User: The target is the PucR C-terminal helix-turn-helix domain-containing protein from Rhodococcus.

Target sequence: MPEFADVSVVVGELGSGVDGFRRSHMEARAVERIVRLRADQPHITCAHEDVALEVLLLADPDAAAGFTSRLLGPLADDDARTADLRSTLIRYLDMDHSLAKVAAAEHISKNTVTYRVHKALSLCEHPPGASTTNLRAALRVHEWLRDGTTSRPDA

Starting minibinder: MEIVFPKSKDEMNEALEEAKKNPKTRLIMAMGSDGTSALVVIDYDEEFDDEIEEAFEKFAEKLQ

Modelled complex:
């Protein structure tokens, strides 16, 4: 457990008064619980304001993994090409569905972004025009758990 | 297990230096209106979670 040989920092959000201070502590503890799901993060500082959504989504890690597996399907496969598709898709969703912004951020052509987004949506069978709220959540859960992957013997 | 509530930058640095000698150290930061308050846990183990919460609550009561 080398990453716990040094100081790990978890931080709650700024609160007012004693009640705010108590809430800030609870937030820091909640962050600690999900950081433990990532096995290889030595010397990390993790603030609740940056991961509040992950804290909620990972309150039940087994349920979160099942949710993610059902929504992503083959998009969750553990290979480099599929990982590129997920990365491009999540950035696309985060950048207001702007092909131009994603292309600039990833230093690739808009045609390549278009291909990757369409391929990713096809792999998870996302219906055209459907809300992407659950898909964004599943992608964030998957990426959080990916670096701290635990092997299941029966898989 | 040892719990430290540093009250100054100097006390924080002292606690961190002591904690670096111990491989199971956690820094749990709660952000208050008058600044950052820290809880440094040396020799952390989850069997002590109730003791950590009790210590935090005693500290928080002194802020009222």
């Amino acid at each position: 457990m080398p990453e716990f040989a040094d100081v790990s920092v978890v931080v709650g959000e700024l609160g007012s008064g004693v009640d705010g201070f108590r809430r800030s502590h609870m937030e820091a503890r909640a962050v600690e619980r999900i950081v433990r799901l990532r096995a290889d993060q030595p010397h990390i500082t993790c603030a609740h304001e940056d991961v509040a959504l992950e804290v909620l989504l990972l309150a039940d890690p087994d349920a979160a993994a099942g949710f993610t597996s059902r929504l992503l399907g083959p998009l969750a496969d553990d290979d480099a090409r599929t990982a590129d598709l997920r990365s491009t898709l999540i950035r696309y969703l985060d950048m207001d569905h702007s092909l131009a912004k994603v292309a600039a951020a990833e230093h690739i052509s808009k045609n390549t972004v278009t291909y990757r987004v369409h391929k990713a949506l096809s792999l998870c069978e996302h219906p055209p025009g459907a809300s992407t709220t659950n898909l964004r959540a599943a992608l964030r859960v998957h990426e959080w758990l990916r670096d701290g992957t635990t092997s299941r013997p029966d898989a | 297990m040892e719990i430290v509530f540093p009250k100054s930058k100097d006390e924080m640095n002292e606690a961190l230096e002591e904690a670096k000698k111990n491989p199971k150290t956690r820094l749990i930061m709660a952000m208050g209106s008058d600044g950052t308050s820290a809880l440094v846990v040396i020799d952390y183990d989850e069997e002590f979670d109730d003791e950590i919460e009790e210590a935090f609550e005693k500290f928080a009561e002194k802020l009222q």

Expert: Every structure and binding outcome here is a prediction based on a modeled interface, not a measurement.

User: What does Ala30Leu do in the binder's second strand?

Expert: Ala30 sits against Phe21, Ser24 and His25 on a target helix. The variant scores below the starting design, which remains the incumbent. It cannot be placed reliably on the target, so its contacts are unknown, but leucine is probably too large for this space.

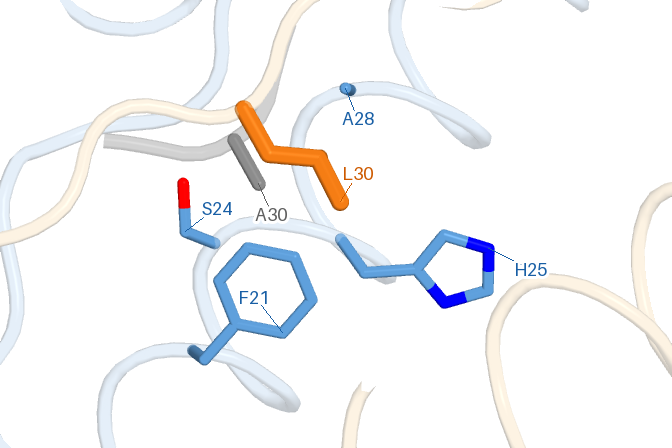
Ala30Leu, with the old side chain gray, the new one orange, and target Phe21, Ser24, His25 and Ala28 blue. Only one of the repeated predictions is pictured each time, with dashes for its possible hydrogen bonds; the text goes by what most predictions agree on, which may be fewer bonds.

User: What about Leu27Ile in the same strand?

Expert: Leu27 touches target Val9 and forms backbone hydrogen bonds with Ser8 and Val10. Predicted affinity rises, making this the incumbent. Ile27 keeps those contacts and adds target Val7, which binder Ala19 now also reaches. Beta-branched side chains favor strands, so isoleucine may support the pairing while fitting the target's valines more closely.

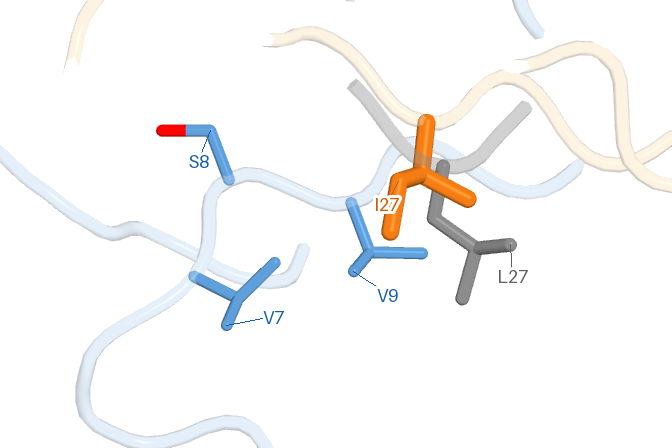
Leu27Ile beside target Val7, Ser8 and Val9.

User: How do Met29Gln and Phe56Leu fare together?

Expert: Met29 touches target Val9 and Val11 and pairs with the backbone of Val10 and Gly12. Phe56, in the binder's second helix, meets target Phe21, Arg22 and His25. The variant scores far below the incumbent, and no dependable bound arrangement emerges. Added polarity beside valines or the missing aromatic ring could be responsible; this pair cannot separate them.

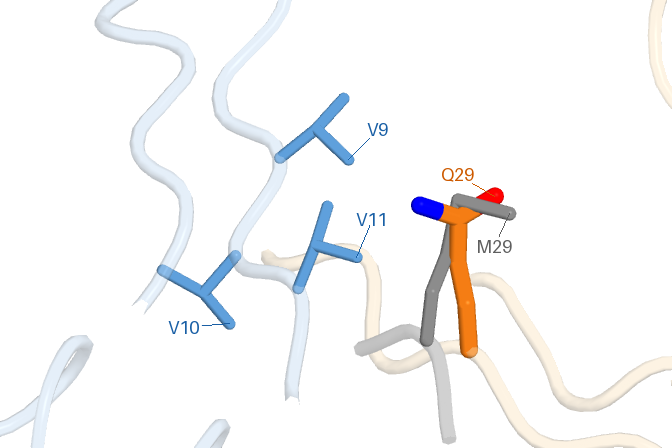
Met29Gln, overlaid on the earlier design's pose, with target Val9, Val10 and Val11.

User: And Gly32Leu with Tyr44Lys?

Expert: Gly32, ending the second strand, only grazes target Leu14, Gly15 and Phe21, while Tyr44, in a loop, hydrogen-bonds to target Arg36. This variant is predicted to bind better, and both substitutions are kept. Leu32 rests against target Gly15, Ser16 and Phe21, whereas Lys44 finds no steady partner.

Among other shifts, binder Ile28 gains target Ala28, binder Glu46 loses its salt bridge to target Arg36, and binder Arg26 now lies near that arginine. Leucine's added nonpolar contact is a plausible benefit, but neither substitution can be credited alone.

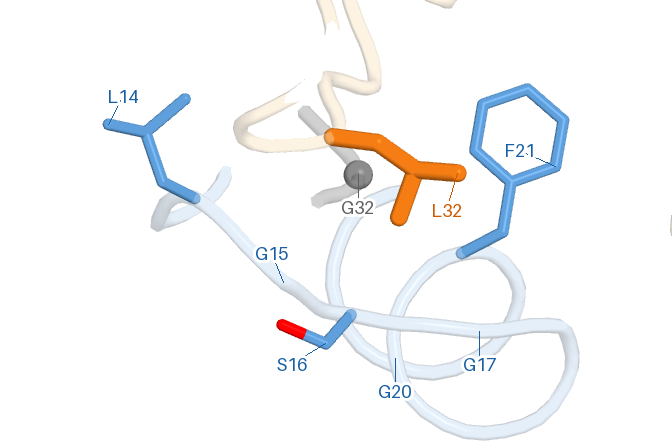
Gly32Leu among target Leu14, Gly15, Ser16 and Phe21.

User: What happens with Leu63Phe?

Expert: Leu63, late in the second helix, touches target Phe21. Predicted affinity falls sharply. Phe63 retains that contact and adds target Val18, so the contacts do not explain the loss. The rigid ring may fit awkwardly here.

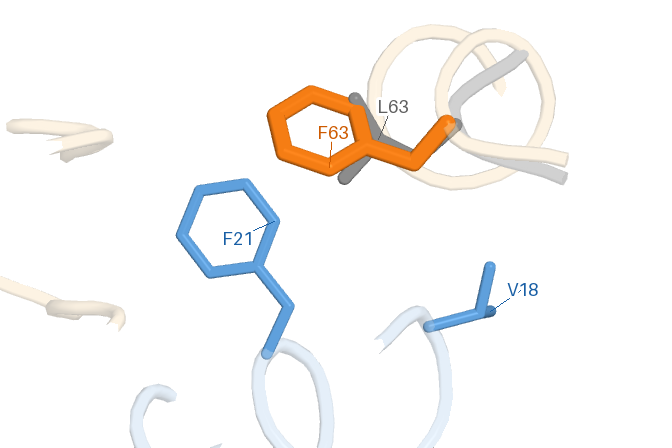
Leu63Phe with target Val18 and Phe21.

User: What does Phe56Gly do?

Expert: The Phe56 ring lies against target Phe21, Arg22 and His25. The variant is expected to be a much weaker binder. Gly56 hardly reaches target Phe21, binder Ile28 loses target Arg29, and binder Glu53 loses its hydrogen bond to target His25. Removing the ring probably leaves a cavity, and glycine may also loosen the helix.

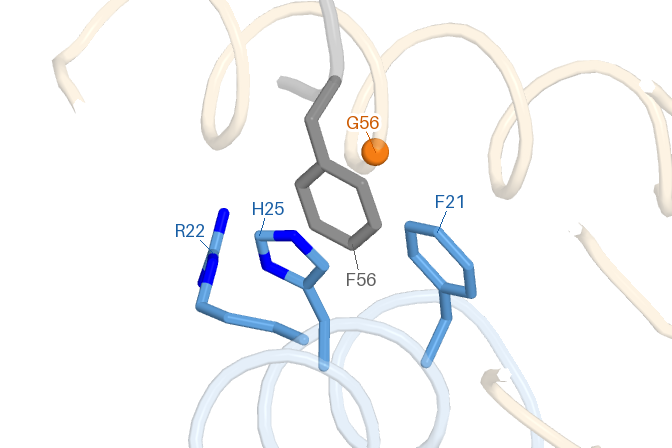
Phe56Gly facing target Phe21, Arg22 and His25.

User: And Phe56Asn?

Expert: This replaces the same ring, against the same target residues, with a small amide. It scores far below the incumbent. Asn56 only brushes target Arg22, and the binder shifts, losing contacts with target Ser8, Phe21 and Arg29. Together with the glycine result, this suggests that the site needs a large nonpolar surface.

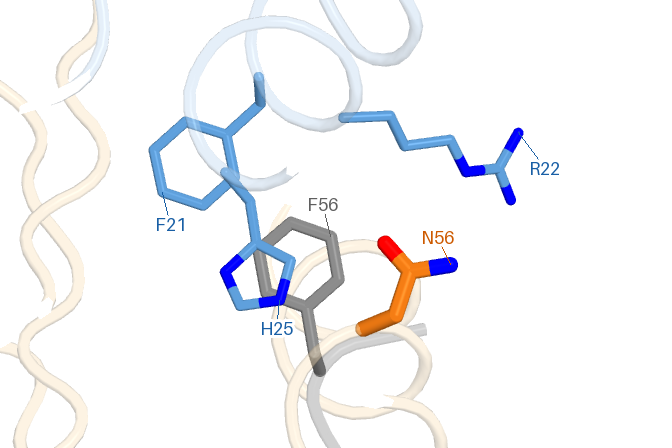
Phe56Asn facing target Phe21, Arg22 and His25.

User: What about Ser33Ala with Ala60Leu?

Expert: Ser33, in a loop, makes a backbone hydrogen bond to target Gly15, and Ala60, in the second helix, skims target Val18 and Phe21. Predicted affinity is essentially unchanged, so neither is kept. Ala33 preserves the bond, which needs no hydroxyl. Leu60 contacts target Val18, Phe21 and Arg22, without a net gain for the pair.

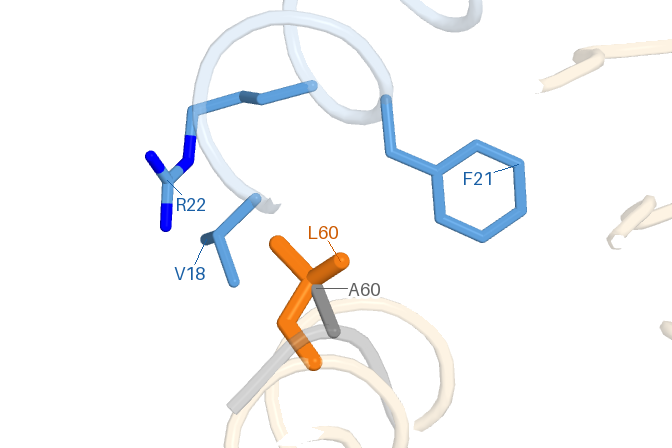
Ala60Leu near target Val18, Phe21 and Arg22.

User: How does Arg26Met fare?

Expert: Arg26, in the second strand, touches target Ser8 and forms a salt bridge with Glu32, but also lies near the target's positive Arg36. The variant scores above the incumbent and replaces it. Met26 lies against target Ser8, Val10 and Glu32. Binder Lys44 gains hydrogen bonds to target Ser8 and Arg36, while binder Ile27 and Met29 lose target Val7 and Val9, respectively. Less repulsion and more nonpolar contact probably outweigh the lost salt bridge.

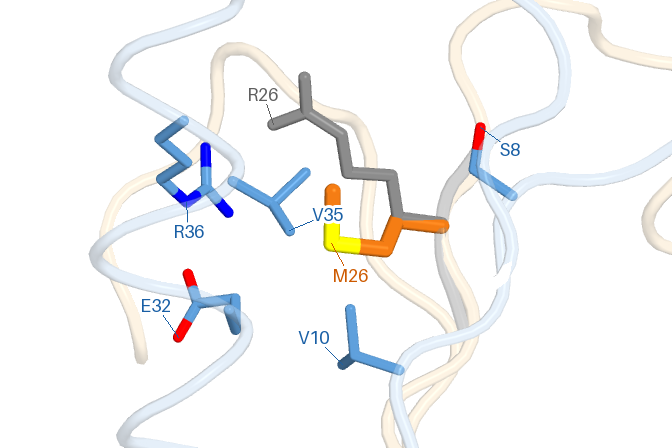
Arg26Met with target Ser8, Val10, Glu32 and Arg36.

User: What does Leu16Val do in the first helix?

Expert: Leu16 touches target Phe4 in the incumbent. The variant scores about level and is not adopted. Val16 still reaches Phe4, and binder Ile27 regains target Val7, so a smaller nonpolar side chain seems sufficient.

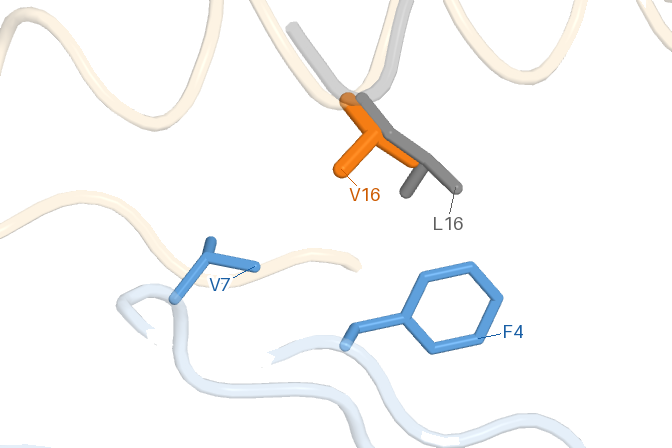
Leu16Val beside target Phe4 and Val7.

User: And Leu63Ile?

Expert: Leu63 rests on target Phe21. Predicted affinity holds steady, and the incumbent stays. Ile63 touches target Gly17, Val18 and Phe21. Given the phenylalanine result, this position appears to accept a reshaped aliphatic side chain more readily than a larger aromatic one.

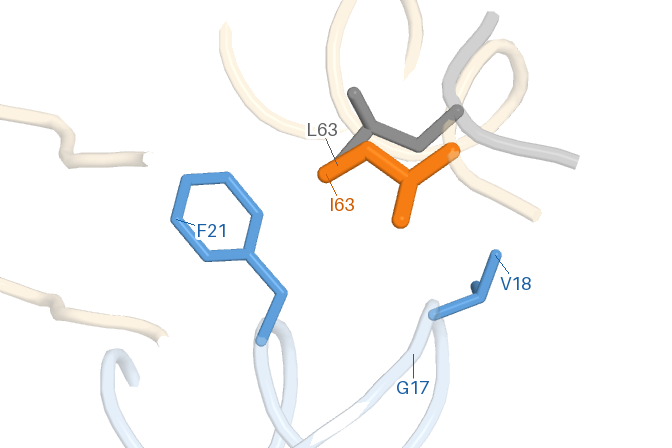
Leu63Ile with target Gly17, Val18 and Phe21.

User: What happens when Ala30Met and Met31Phe are combined?

Expert: Ala30 meets target Phe21, Ser24 and His25. Met31 touches target Val11 and Leu14, and its backbone bonds to Gly15 and Ser24. The variant is predicted to bind far worse. Met30 loses target Phe21, and Phe31 loses target Leu14 and the Ser24 bond. Nearby contacts rearrange, with binder Phe56 losing target Arg22. Crowding seems likely, though each substitution's share is unknown.

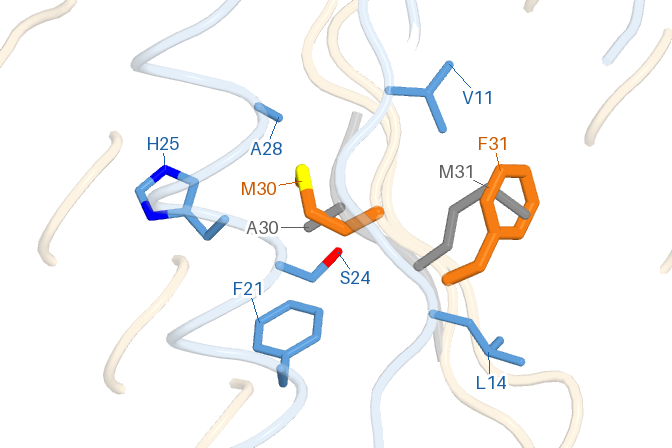
Ala30Met and Met31Phe among target Val11, Leu14, Phe21, Ser24 and His25.

User: What about Ala30Gln alone?

Expert: Again the alanine's methyl group faces target Phe21, Ser24 and His25. Predicted affinity falls steeply. Gln30 keeps these neighbors and even hydrogen-bonds to His25, but binder Met31 loses target Val11 and binder Phe56 loses target Arg22. Every variant enlarging position 30 scores lower, suggesting that bulk here disturbs the surrounding fit more than a hydrogen bond can repay.

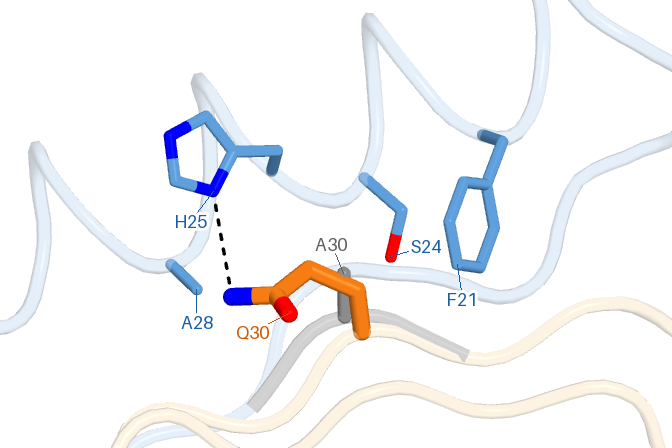
Ala30Gln against target Phe21, Ser24, His25 and Ala28.

User: How does Lys20Arg fare?

Expert: Lys20, in the first helix, touches target Asp6. The variant is expected to bind about equally well, so lysine stays. Arg20 makes the same contact, probably because both side chains are long and positive.

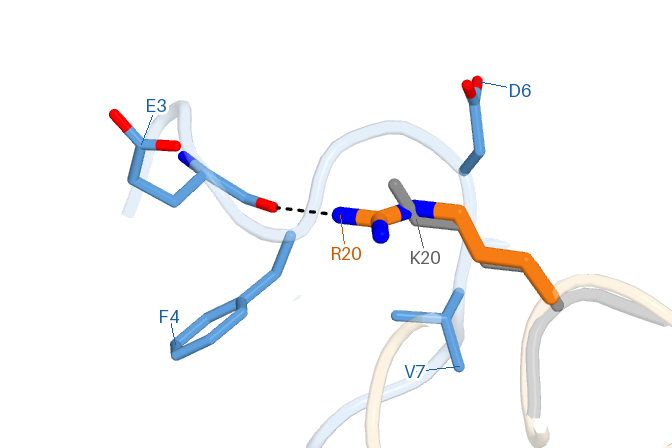
Lys20Arg near target Glu3, Phe4, Asp6 and Val7.

User: And Asp43Glu in the third strand?

Expert: Asp43 has only glancing contact with target Arg36. The variant ties with the incumbent, roughly, and is left behind. Glu43 remains just as peripheral, which may be why its extra length matters little.

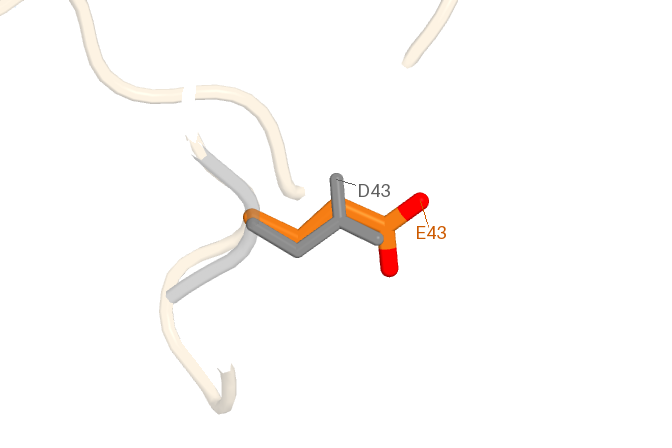
Asp43Glu, with no target residue close enough to be drawn.

User: What do Met29Leu and Ile42Lys do together?

Expert: Met29 now touches target Phe4 and Val11 alongside its backbone pairing, and Ile42, in the third strand, scarcely reaches target Arg36. Predicted affinity hardly moves, so neither is kept. Leu29 retains the pairing and Val11 but loses Phe4. Lys42 forms a salt bridge with target Glu32 but sits near Arg36, so attraction and repulsion may cancel. The two substitutions could also offset each other.

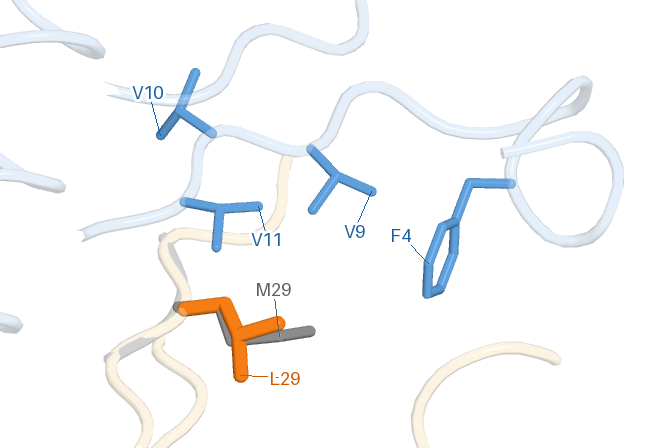
Met29Leu with target Phe4, Val9, Val10 and Val11.

User: Which design comes out best overall?

Expert: The one carrying Arg26Met, Leu27Ile, Gly32Leu and Tyr44Lys. It is expected to be a much stronger binder than the start, and its interface is modeled with confidence.

Final sequence: MEIVFPKSKDEMNEALEEAKKNPKTMIIMAMLSDGTSALVVIDKDEEFDDEIEEAFEKFAEKLQ

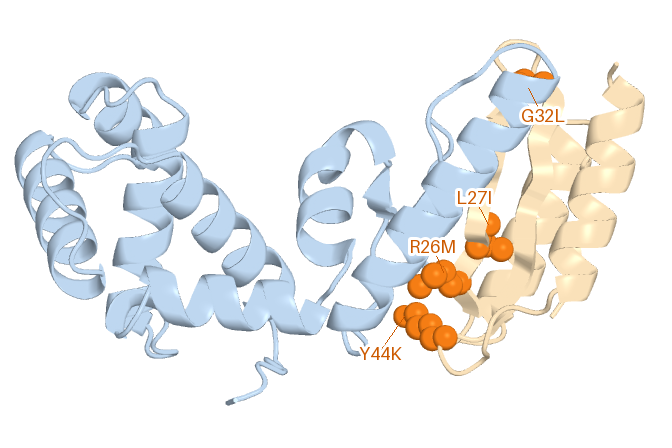
The final complex, with the target pale blue, the binder pale orange and the side chains that differ from the start as orange spheres.

User: What does this target want from a binder?

Expert: The predictions favor a strand whose backbone pairs with target Ser8, Val10, Gly12 and Gly15. Along it they favor methionine at binder position 26, beta-branched isoleucine at 27, nonpolar side chains at 29 and 31, and a small alanine at 30. Leucine at 32 is supported only together with lysine at 44.

On the binder's second helix, the best model sets aromatic Phe56 and aliphatic Leu63 against target Phe21. Binder Glu53 and Glu57 form salt bridges with target Arg29 and Arg22, though no variant tests them.

The predictions argue against bulk at 30, a small or polar residue at 56, phenylalanine at 63, and arginine at 26 beside target Arg36. Conservative substitutions at 16, 20 and 43 change little, and extra contacts alone do not ensure higher predicted affinity.